# Fitting an antibody to a charged face of a DUF2188 protein

How does an antibody hold a surface where acids and bases sit side by side, with small hydrophobic patches between them? Every charged group it covers gives up water and needs something in return. That was the problem posed by our target, a DUF2188 domain-containing protein from Micrococcales.

The target sequence was: MPNYNVYKRGDEWVGERDDATRVSVIASTQAEAYDATRGILARQGGGEISLHGRDGAIRDKNTIAPGNDPRNIKG

The starting antibody Fv was: VH: QVQLVQSGAEVKKPGSSVKVSCKASGYTSRTQTVSWVRQAPGQGLEYLGYILIKPGEQNYNDKFKGRVTITADKSTSTAYMELSSLRSEDTAVYYCARETDKSEDGFYYVWGQGTMVTVSS VL: DVVMTQSPLSLPVTLGQPASISCRSSQSLLSGLGFIELYWFQQRPGQSPRRLIYKASIRDSGVPDRFSGSGSGTDFTLKISRVEAEDVGVYYCMQTQHEPPTFGQGTKLEIK

In silico complex, binder last:
């Protein structure tokens, strides 16, 4: 299953897969980056998100169900 | 258990630099964040900055901007903090810290043993 | 910088009795995702700090349940329901919502 990190990079927030060479999501806020990353994972058959705070430490790790609407995942 | 082992104590003259190492042993954290904090004798704690080892992103406390450099070598699981233009007020114990991966026991934060840096003329 | 103010600075406690430490921030610590960005640390004499609580109220793994954190907005409390001899040390709050992260000045807990 794919694993993503959502973390702060300079003045922006990014969603990046563990094995990727490029970020998948760039957003101005943590919430926007998280929501976009969750949507990508739901469409890719599910996976895991590690959500980082401003100090780089993990705030949460969430498993995302496959094929679900992001609103249903929040649910 | 996970341990962070720091380099030994240093005595430095004002105007010089110090580089403190912090090596992780016994764990495989995915967070890969190393934070640096210092504590002057008899004083409280003060944050210096952090590095995300992957992808190498750093963040520093503006108070130390231009004097602190935090780096890492993921092949050796070692982070470094270098403080330049040392002053007597930089005399402190310097700590590194890393968060461990969440497991069935949850998250916890591991600190190194501290490195005493004494700046005196 | 966000100022973190602890009280009391010195806290003598009888073994087995409760202890309560207050921490106040100069700005709200609520994140955009609804997390409260506050840690509590314990530093026993001669030792490195240890994180007790994150998100204001969630205990780190291995932290005894006699420690609890609470609060919202700018006012936070760490409680120890029954103080044990091993609880001697200095306790710090730390905010992680605003750059740079900042600590309170510490509260020294002693057994009287």
């Amino acid at each position: 299953m794919p694993n993503y990190n959502v973390y702060k990079r300079g003045d922006e927030w990014v969603g990046e897969r563990d094995d990727a060479t490029r970020v998948s999501v760039i957003a101005s806020t943590q919430a926007e980056a998280y929501d976009a990353t969750r949507g990508i994972l739901a469409r890719q058959g599910g996976g895991e998100i590690s959500l980082h705070g401003r100090d780089g430490a993990i705030r949460d790790k969430n498993t995302i169900a496959p094929g679900n609407d992001p609103r249903n995942i929040k649910g | 258990q996970v341990q962070l082992v720091q380099s030994g104590a240093e005595v430095k003259k004002p105007g010089s630099s110090v580089k403190v190492s912090c090596k992780a042993s016994g764990y495989t954290s995915r967070t890969q964040t190393v934070s640096w904090v210092r504590q002057a004798p008899g004083q409280g704690l003060e944050y210096l900055g952090y590095i995300l080892i992957k992808p190498g992103e750093q963040n520093y406390n503006d108070k130390f901007k231009g004097r602190v450099t935090i780096t890492a070598d993921k092949s050796t699981s070692t982070a470094y903090m270098e403080l330049s233009s040392l002053r007597s007020e930089d005399t402190a114990v310097y700590y590194c810290a890393r968060e461990t991966d969440k497991s069935e026991d949850g998250f916890y934060y591991v600190w190194g043993q501290g490195t005493m840096v004494t700046v005196s003329s | 910088d966000v100022v973190m103010t602890q009280s009391p600075l010195s806290l003598p406690v009888t073994l087995g009795q409760p202890a309560s430490i207050s921490c106040r921030s100069s700005q709200s610590l609520l994140s955009g995702l609804g997390f409260i960005e506050l840690y509590w640390f314990q530093q026993r004499p001669g030792q490195s700090p240890r994180r007790l609580i994150y998100k204001a109220s969630i205990r780190d793994s291995g932290v005894p349940d006699r420690f609890s954190g609470s609060g919202s907005g700018t006012d936070f409390t760490l409680k120890i329901s029954r103080v044990e001899a091993e609880d001697v040390g200095v306790y710090y709050c730390m905010q992680t919502q605003h750059e740079p992260p900042t600590f309170g000045q510490g509260t020294k807990l002693e057994i009287k």

All the structures here came from a model, and every effect on binding was predicted from those structures rather than measured.

Binder residues carry VH or VL, residues without a chain label belong to the target, and numbering is sequential along each chain. A script made each variant from the best design so far, which we will call the parent.

## VH P55W + VL T96N

The first variant underperformed the starting design in silico. VH P55, in CDR-H2, had rested against target Y7, while VL T96, in CDR-L3, had touched D55 and hydrogen-bonded to R59. The model could not place the mutated antibody reliably, so we had no new contacts to inspect and no way to divide the blame. Neither mutation was kept.

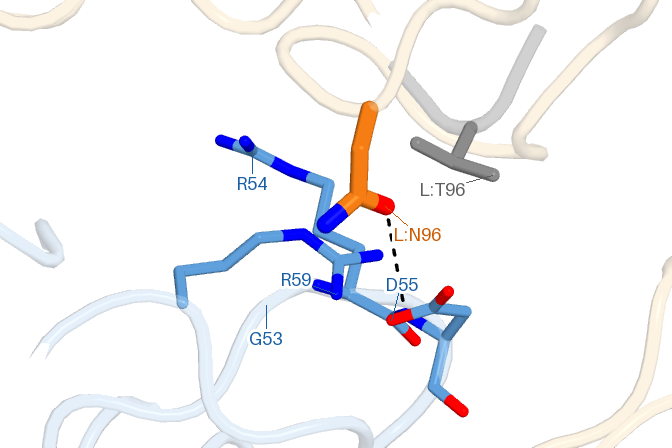
VL T96N is shown near target G53, R54, D55 and R59, with the old side chain gray, the new one orange and the target blue. Throughout, dashed lines are the polar contacts of just the one model drawn; the text counts only contacts that most of the models share.

## VL L33Y

This variant was about as likely to bind as the parent, by the model. The CDR-L1 leucine had covered target Q30 and A31 on a helix and L51 on a strand. Tyrosine also reached Y34 and made a backbone hydrogen bond to Q30. Meanwhile, VH R30 gained a salt bridge to D18, but CDR-H2 lost contacts, perhaps cancelling the gains. Leucine stayed.

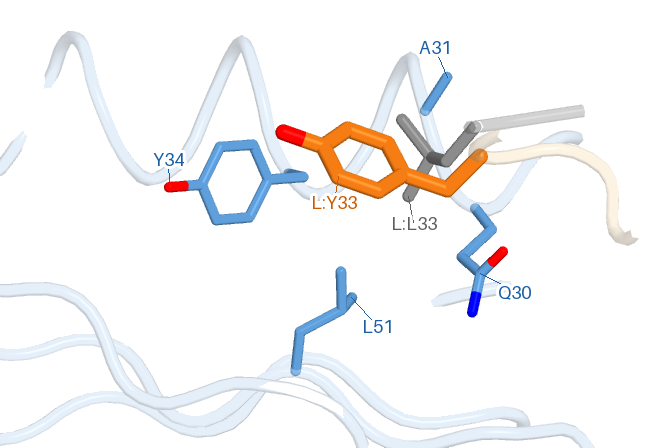
VL L33Y is shown with target Q30, A31, Y34 and L51.

## VL L33K

Lysine at the same position performed on a par with the parent in silico. It kept leucine's partners and added Y34 and the backbone hydrogen bond to Q30. Its long hydrocarbon stem probably stood in for leucine, suggesting that quite different side chains could cover this patch. The parent was unchanged.

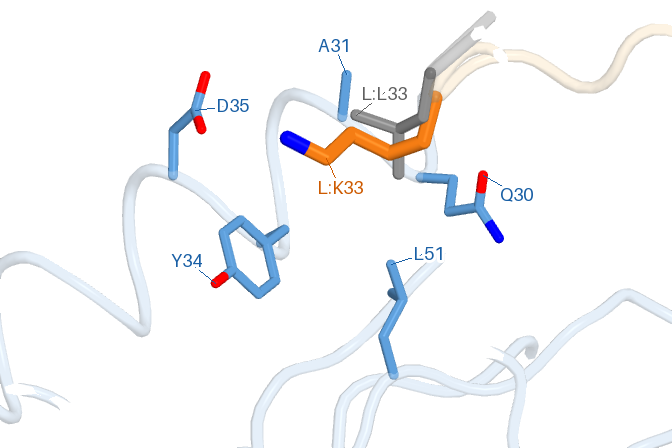
VL L33K is shown with target Q30, A31, Y34, D35 and L51.

## VL T96Y

By the model, this mutation made the antibody less likely to bind, and it was dropped. Threonine had sat against target D55 and hydrogen-bonded to R59, whereas tyrosine gave no dependable arrangement of the complex. Both have a hydroxyl, but tyrosine holds it much farther out, so a plausible reading was that this spot needed threonine's compact geometry.

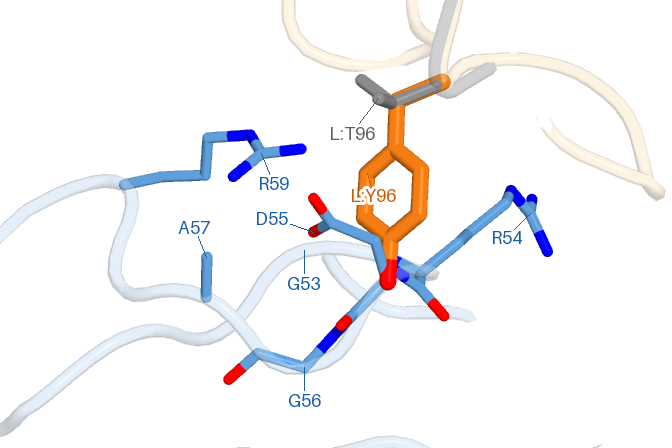
VL T96Y is laid onto the parent's pose, beside target G53, R54, D55, G56, A57 and R59.

## VL L33Q + VL Y39R

Together, these mutations underperformed in silico and were discarded. VL L33 had covered the helix patch, and VL Y39, also in CDR-L1, had hydrogen-bonded to both target D55 and R59. The variant's placement was too uncertain to read. A tyrosine hydroxyl can serve an acid and a base at once, whereas arginine might have repelled R59, but the pair did not isolate that effect.

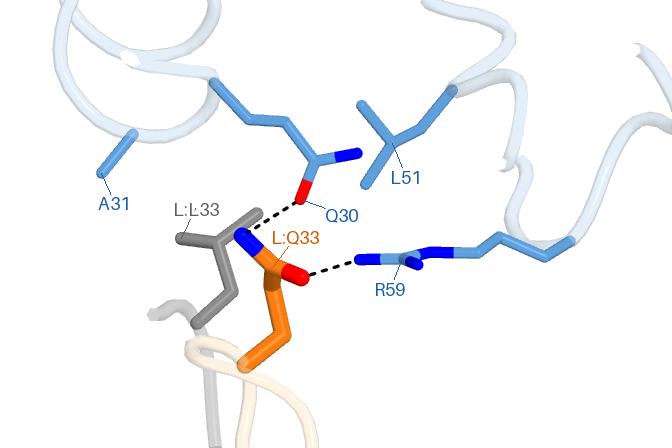
VL L33Q is shown with target Q30, A31, L51 and R59.

## VH P55F

Phenylalanine here outperformed the parent in silico and was carried forward. Proline had touched only target Y7, while the new ring spread across N5, Y7 and E16 on the strands. Next door, VH K54 gained a salt bridge to D18. Broader coverage of the sheet probably helped. The earlier tryptophan had come with a VL mutation, so it was no clean test of a ring here.

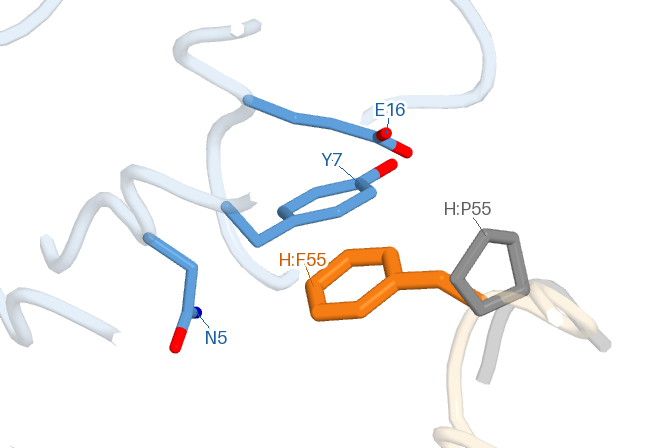
VH P55F is shown with target N5, Y7 and E16.

## VL P101F

This CDR-L3 variant was more likely to bind, by the model, and became the parent. Proline had made no lasting contact with the target, but phenylalanine lay against loop residues R54 and D55. Even charged residues offer carbon surfaces that a ring can cover. That gain apparently outweighed the loss of salt bridges from VH K54 to D18 and from VL K55 to D60.

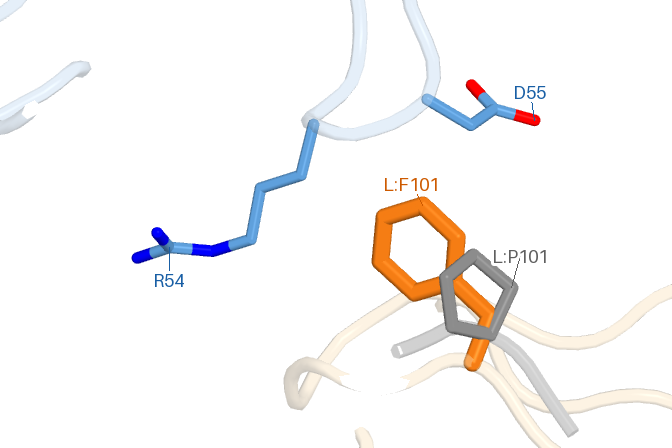
VL P101F is shown with target R54 and D55.

## VL L33R + VL Q97E

The pair underperformed the new parent in silico and was not kept. Arginine retained leucine's contacts, which by now included target Y34, and added a salt bridge to D35. In CDR-L3, glutamate kept glutamine's backbone hydrogen bond to R54 and also paired with its charge. However, VH T31 lost H52, and VH K54 lost its hydrogen bond to D18. The new salt bridges may not have repaid those losses and the cost of shedding water.

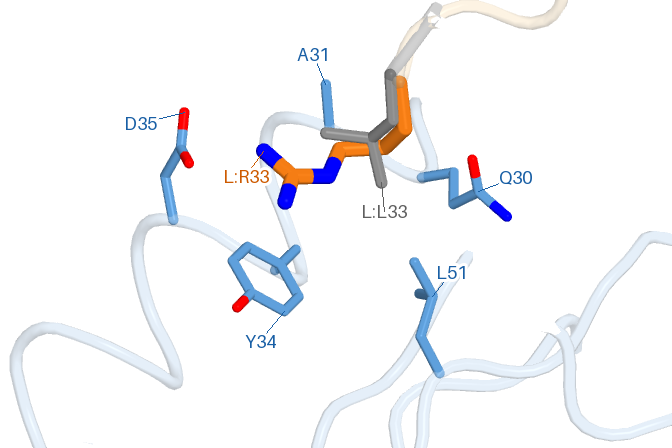
VL L33R is shown with target Q30, A31, Y34, D35 and L51.

## VH E57V + VH D105N

With these two acids replaced, the antibody outperformed its parent in silico, and both mutations were kept. In CDR-H2, valine touched target Y7 and R9 just as glutamate had. At VH position 105, in CDR-H3, neither residue engaged the target consistently, and elsewhere VH T31 lost contact with H52. The contacts did not explain the gain, and neither mutation could be credited alone.

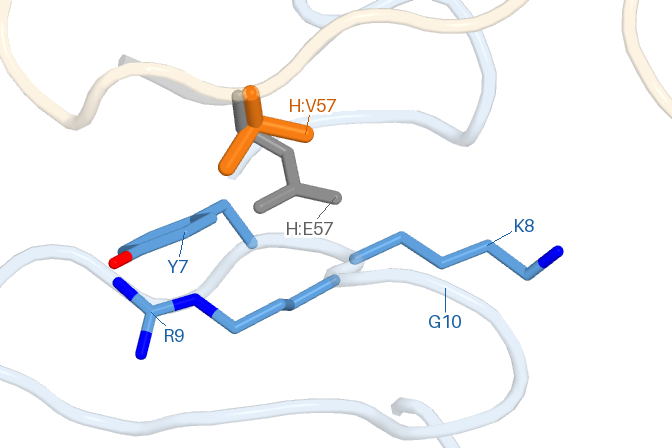
VH E57V is shown with target Y7, K8, R9 and G10.

## VL E37Q

Changing this CDR-L1 acid to its amide left the antibody far less likely to bind, by the model. Glutamate had lain against target R59 in a salt bridge, while glutamine only grazed it. VL F35 also lost R59, and VH E99 no longer packed against I58. Since the side chains are nearly the same size, the missing charge was the likely cause. Glutamate stayed.

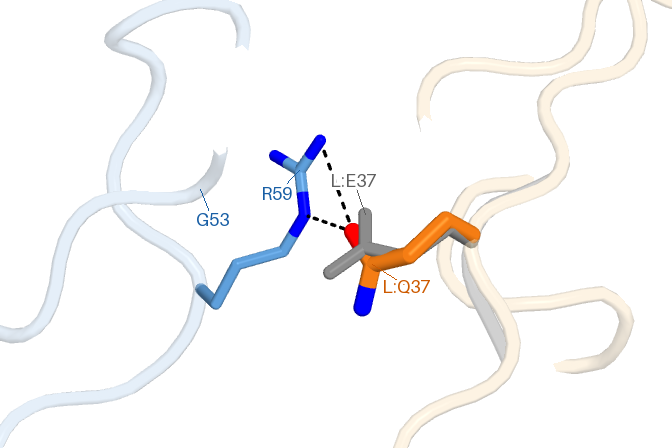
VL E37Q is shown with target G53 and R59.

## VH L52M + VL G32D + VL F35Y

This triple variant outperformed in silico and became the parent. In CDR-H2, flexible methionine kept leucine's contact with target Y7 and extended to H52 and G56. In CDR-L1, glycine had only brushed A31, whereas aspartate hydrogen-bonded to the backbone of Q30 and A31. That made chemical sense, because the start of a helix offers free backbone NH groups to an acid.

Tyrosine kept phenylalanine's contact with R59 and traded L51 for Q30, to which it hydrogen-bonded. Any of the three could have contributed, and their shares remained unknown.

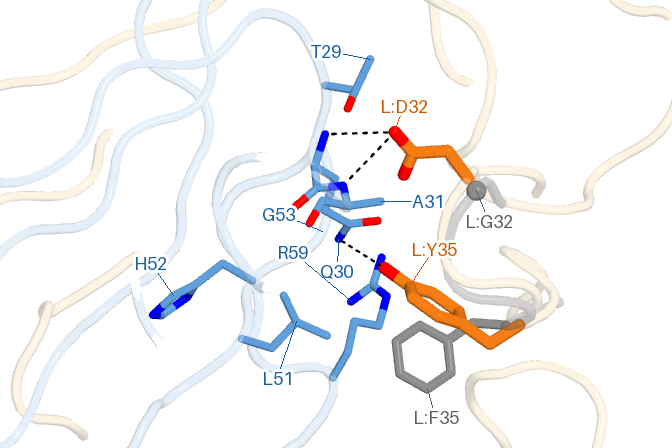
VL F35Y and VL G32D are shown with target T29, Q30, A31, L51, H52, G53 and R59.

## VH F55K + VL E37Q

This combination underperformed by a wide margin in silico and was discarded. Lysine formed a salt bridge with target E16 but gave up phenylalanine's contact with N5, and neighbouring VH K54 let go of D18. Glutamine this time touched and hydrogen-bonded to R59, though the salt bridge was gone. VL E37Q had caused a large drop alone, so the lysine's own effect was unclear.

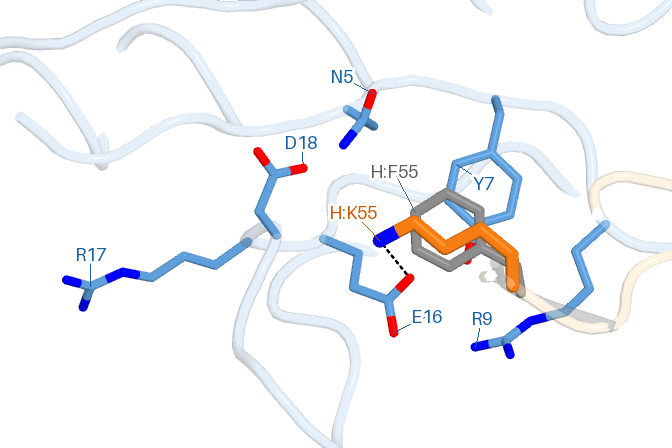
VH F55K is shown with target N5, Y7, R9, E16, R17 and D18.

## VH D101E

Lengthening this CDR-H3 acid left the likelihood of binding about the same, by the model. Aspartate had nestled against target I58 and K61, forming a salt bridge with the latter. Glutamate kept only the bridge, which suggested that the close packing was dispensable. The parent retained aspartate.

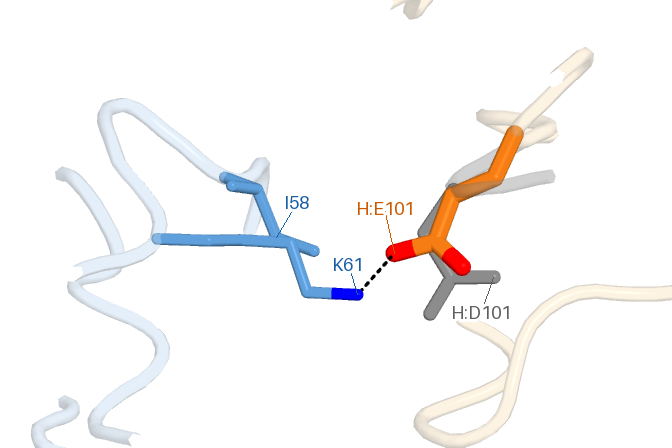
VH D101E is shown with target I58 and K61.

## VH T33N

In silico, this CDR-H1 variant roughly matched the parent and was not adopted. Threonine had touched target G56 and hydrogen-bonded to its backbone. Asparagine stayed against G56 but bonded to the backbone of D55 instead, apparently an even exchange along the same loop.

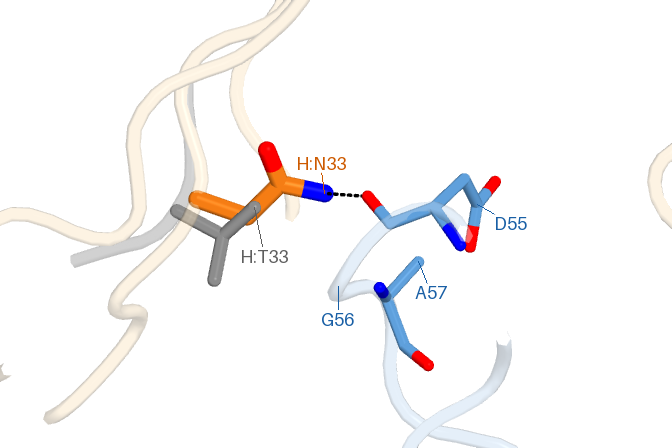
VH T33N is shown with target D55, G56 and A57.

## VH T33L

Leucine here was about as likely to bind as threonine, by the model. It gave up the hydrogen bond to target G56 and leaned on G56 and A57, while VL K55 regained its salt bridge to D60. The hydrogen bond therefore seemed replaceable, though replacing it brought no advantage. Threonine stayed.

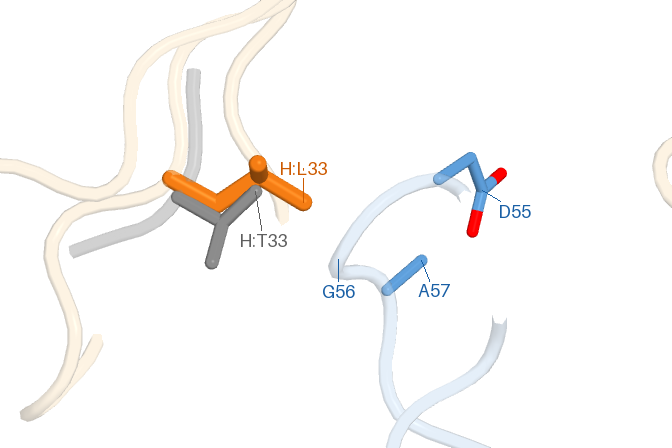
VH T33L is shown with target D55, G56 and A57.

## VL E37D

The shorter acid performed much like the parent in silico and was not carried forward. Aspartate preserved the salt bridge to target R59, although it lacked glutamate's packing against that arginine and VL Y39 lost its own. Set beside the glutamine result, this suggested that charge mattered much more than length here.

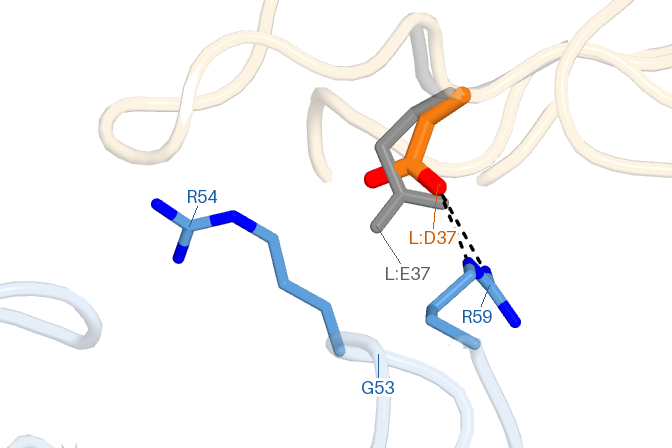
VL E37D is shown with target G53, R54 and R59.

## VL L33Y + VL E37Y

With these two tyrosines, the antibody was far less likely to bind, by the model, and the parent stood. VL Y33 kept leucine's partners. VL Y37 touched target G53 and R59 and hydrogen-bonded to Q30, but could not make glutamate's salt bridge, and VL Y35 lost its bond to Q30. VH E99 picked up a salt bridge to R59 without rescuing the variant. Because VL L33Y had been neutral in an earlier parent, the lost acid was the likelier cause.

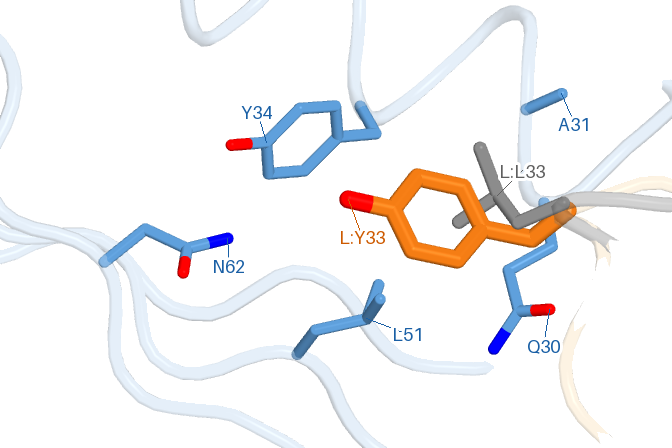
VL L33Y is shown with target Q30, A31, Y34, L51 and N62.

## VH Y50E + VH E99W

This variant underperformed in silico, and neither mutation was kept. The CDR-H2 tyrosine had lain along target R54, D55 and G56 and hydrogen-bonded to the R54 backbone. Glutamate touched only D55, placing acid beside acid. In CDR-H3, tryptophan added H52 and G56 to the contacts with A57 and I58, and its hydrogen bond went to the backbone of G56 rather than I58. Poorer loop coverage at VH position 50 may have hurt, but the effects were not separated.

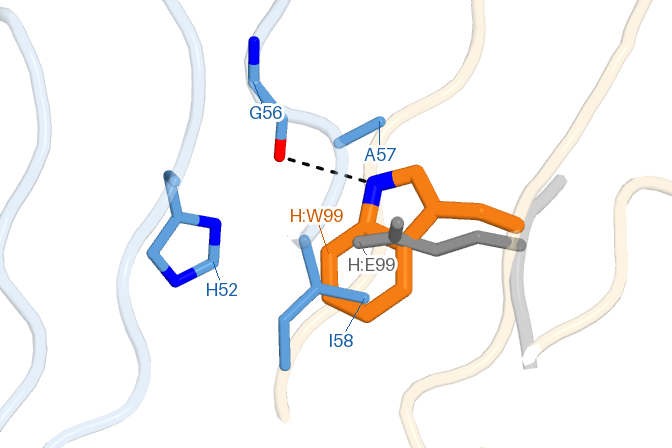
VH E99W is shown with target H52, G56, A57 and I58.

## The resulting design and what the predictions favored

The best design carried VH L52M + VH P55F + VH E57V + VH D105N + VL G32D + VL F35Y + VL P101F. It far outperformed the starting antibody in silico, and its interface was predicted with confidence.

Its sequence was: VH: QVQLVQSGAEVKKPGSSVKVSCKASGYTSRTQTVSWVRQAPGQGLEYLGYIMIKFGVQNYNDKFKGRVTITADKSTSTAYMELSSLRSEDTAVYYCARETDKSENGFYYVWGQGTMVTVSS VL: DVVMTQSPLSLPVTLGQPASISCRSSQSLLSDLGYIELYWFQQRPGQSPRRLIYKASIRDSGVPDRFSGSGSGTDFTLKISRVEAEDVGVYYCMQTQHEPFTFGQGTKLEIK

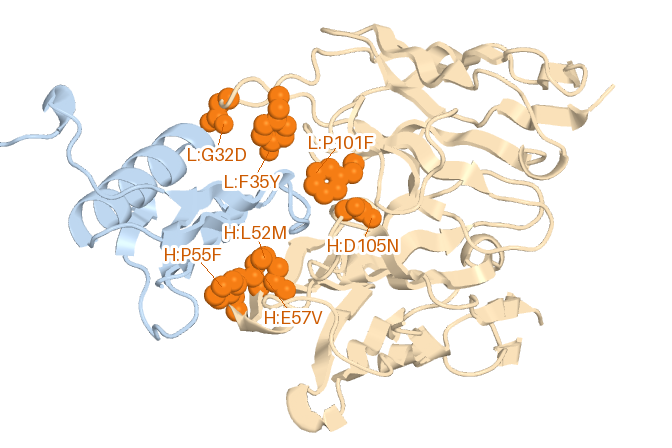
The whole final complex is shown with the target pale blue, the binder pale orange and the side chains that differ from the start as orange spheres.

So what did this target want from a binder? Most clearly, the predictions favored an acid at VL position 37, either glutamate or aspartate, facing target R59. Around that pair, VL Y39 and the small VL T96 supplied hydrogen bonds. Along the adjoining loop, VH Y50 and VH E99 bonded to the target's backbone, though they were only tested together.

The predictions also favored phenylalanine at VH position 55, over the strands around Y7, and at VL position 101, against R54 and D55. Each helped on its own. Support for VL D32 and VL Y35 at the start of the helix, and for hydrophobic VH M52 and VH V57 on the strands, came only from combinations. VH position 33 and VL position 33 tolerated varied side chains, and VH position 101 accepted either acid opposite K61.

The changes to avoid, by the model, were neutralizing VL E37 and putting a bulky ring in place of VL T96. Extra salt bridges were no guarantee of improvement. On this charged surface, the predictions favored keeping the acid that met R59 and extending close, well-shaped contact around it.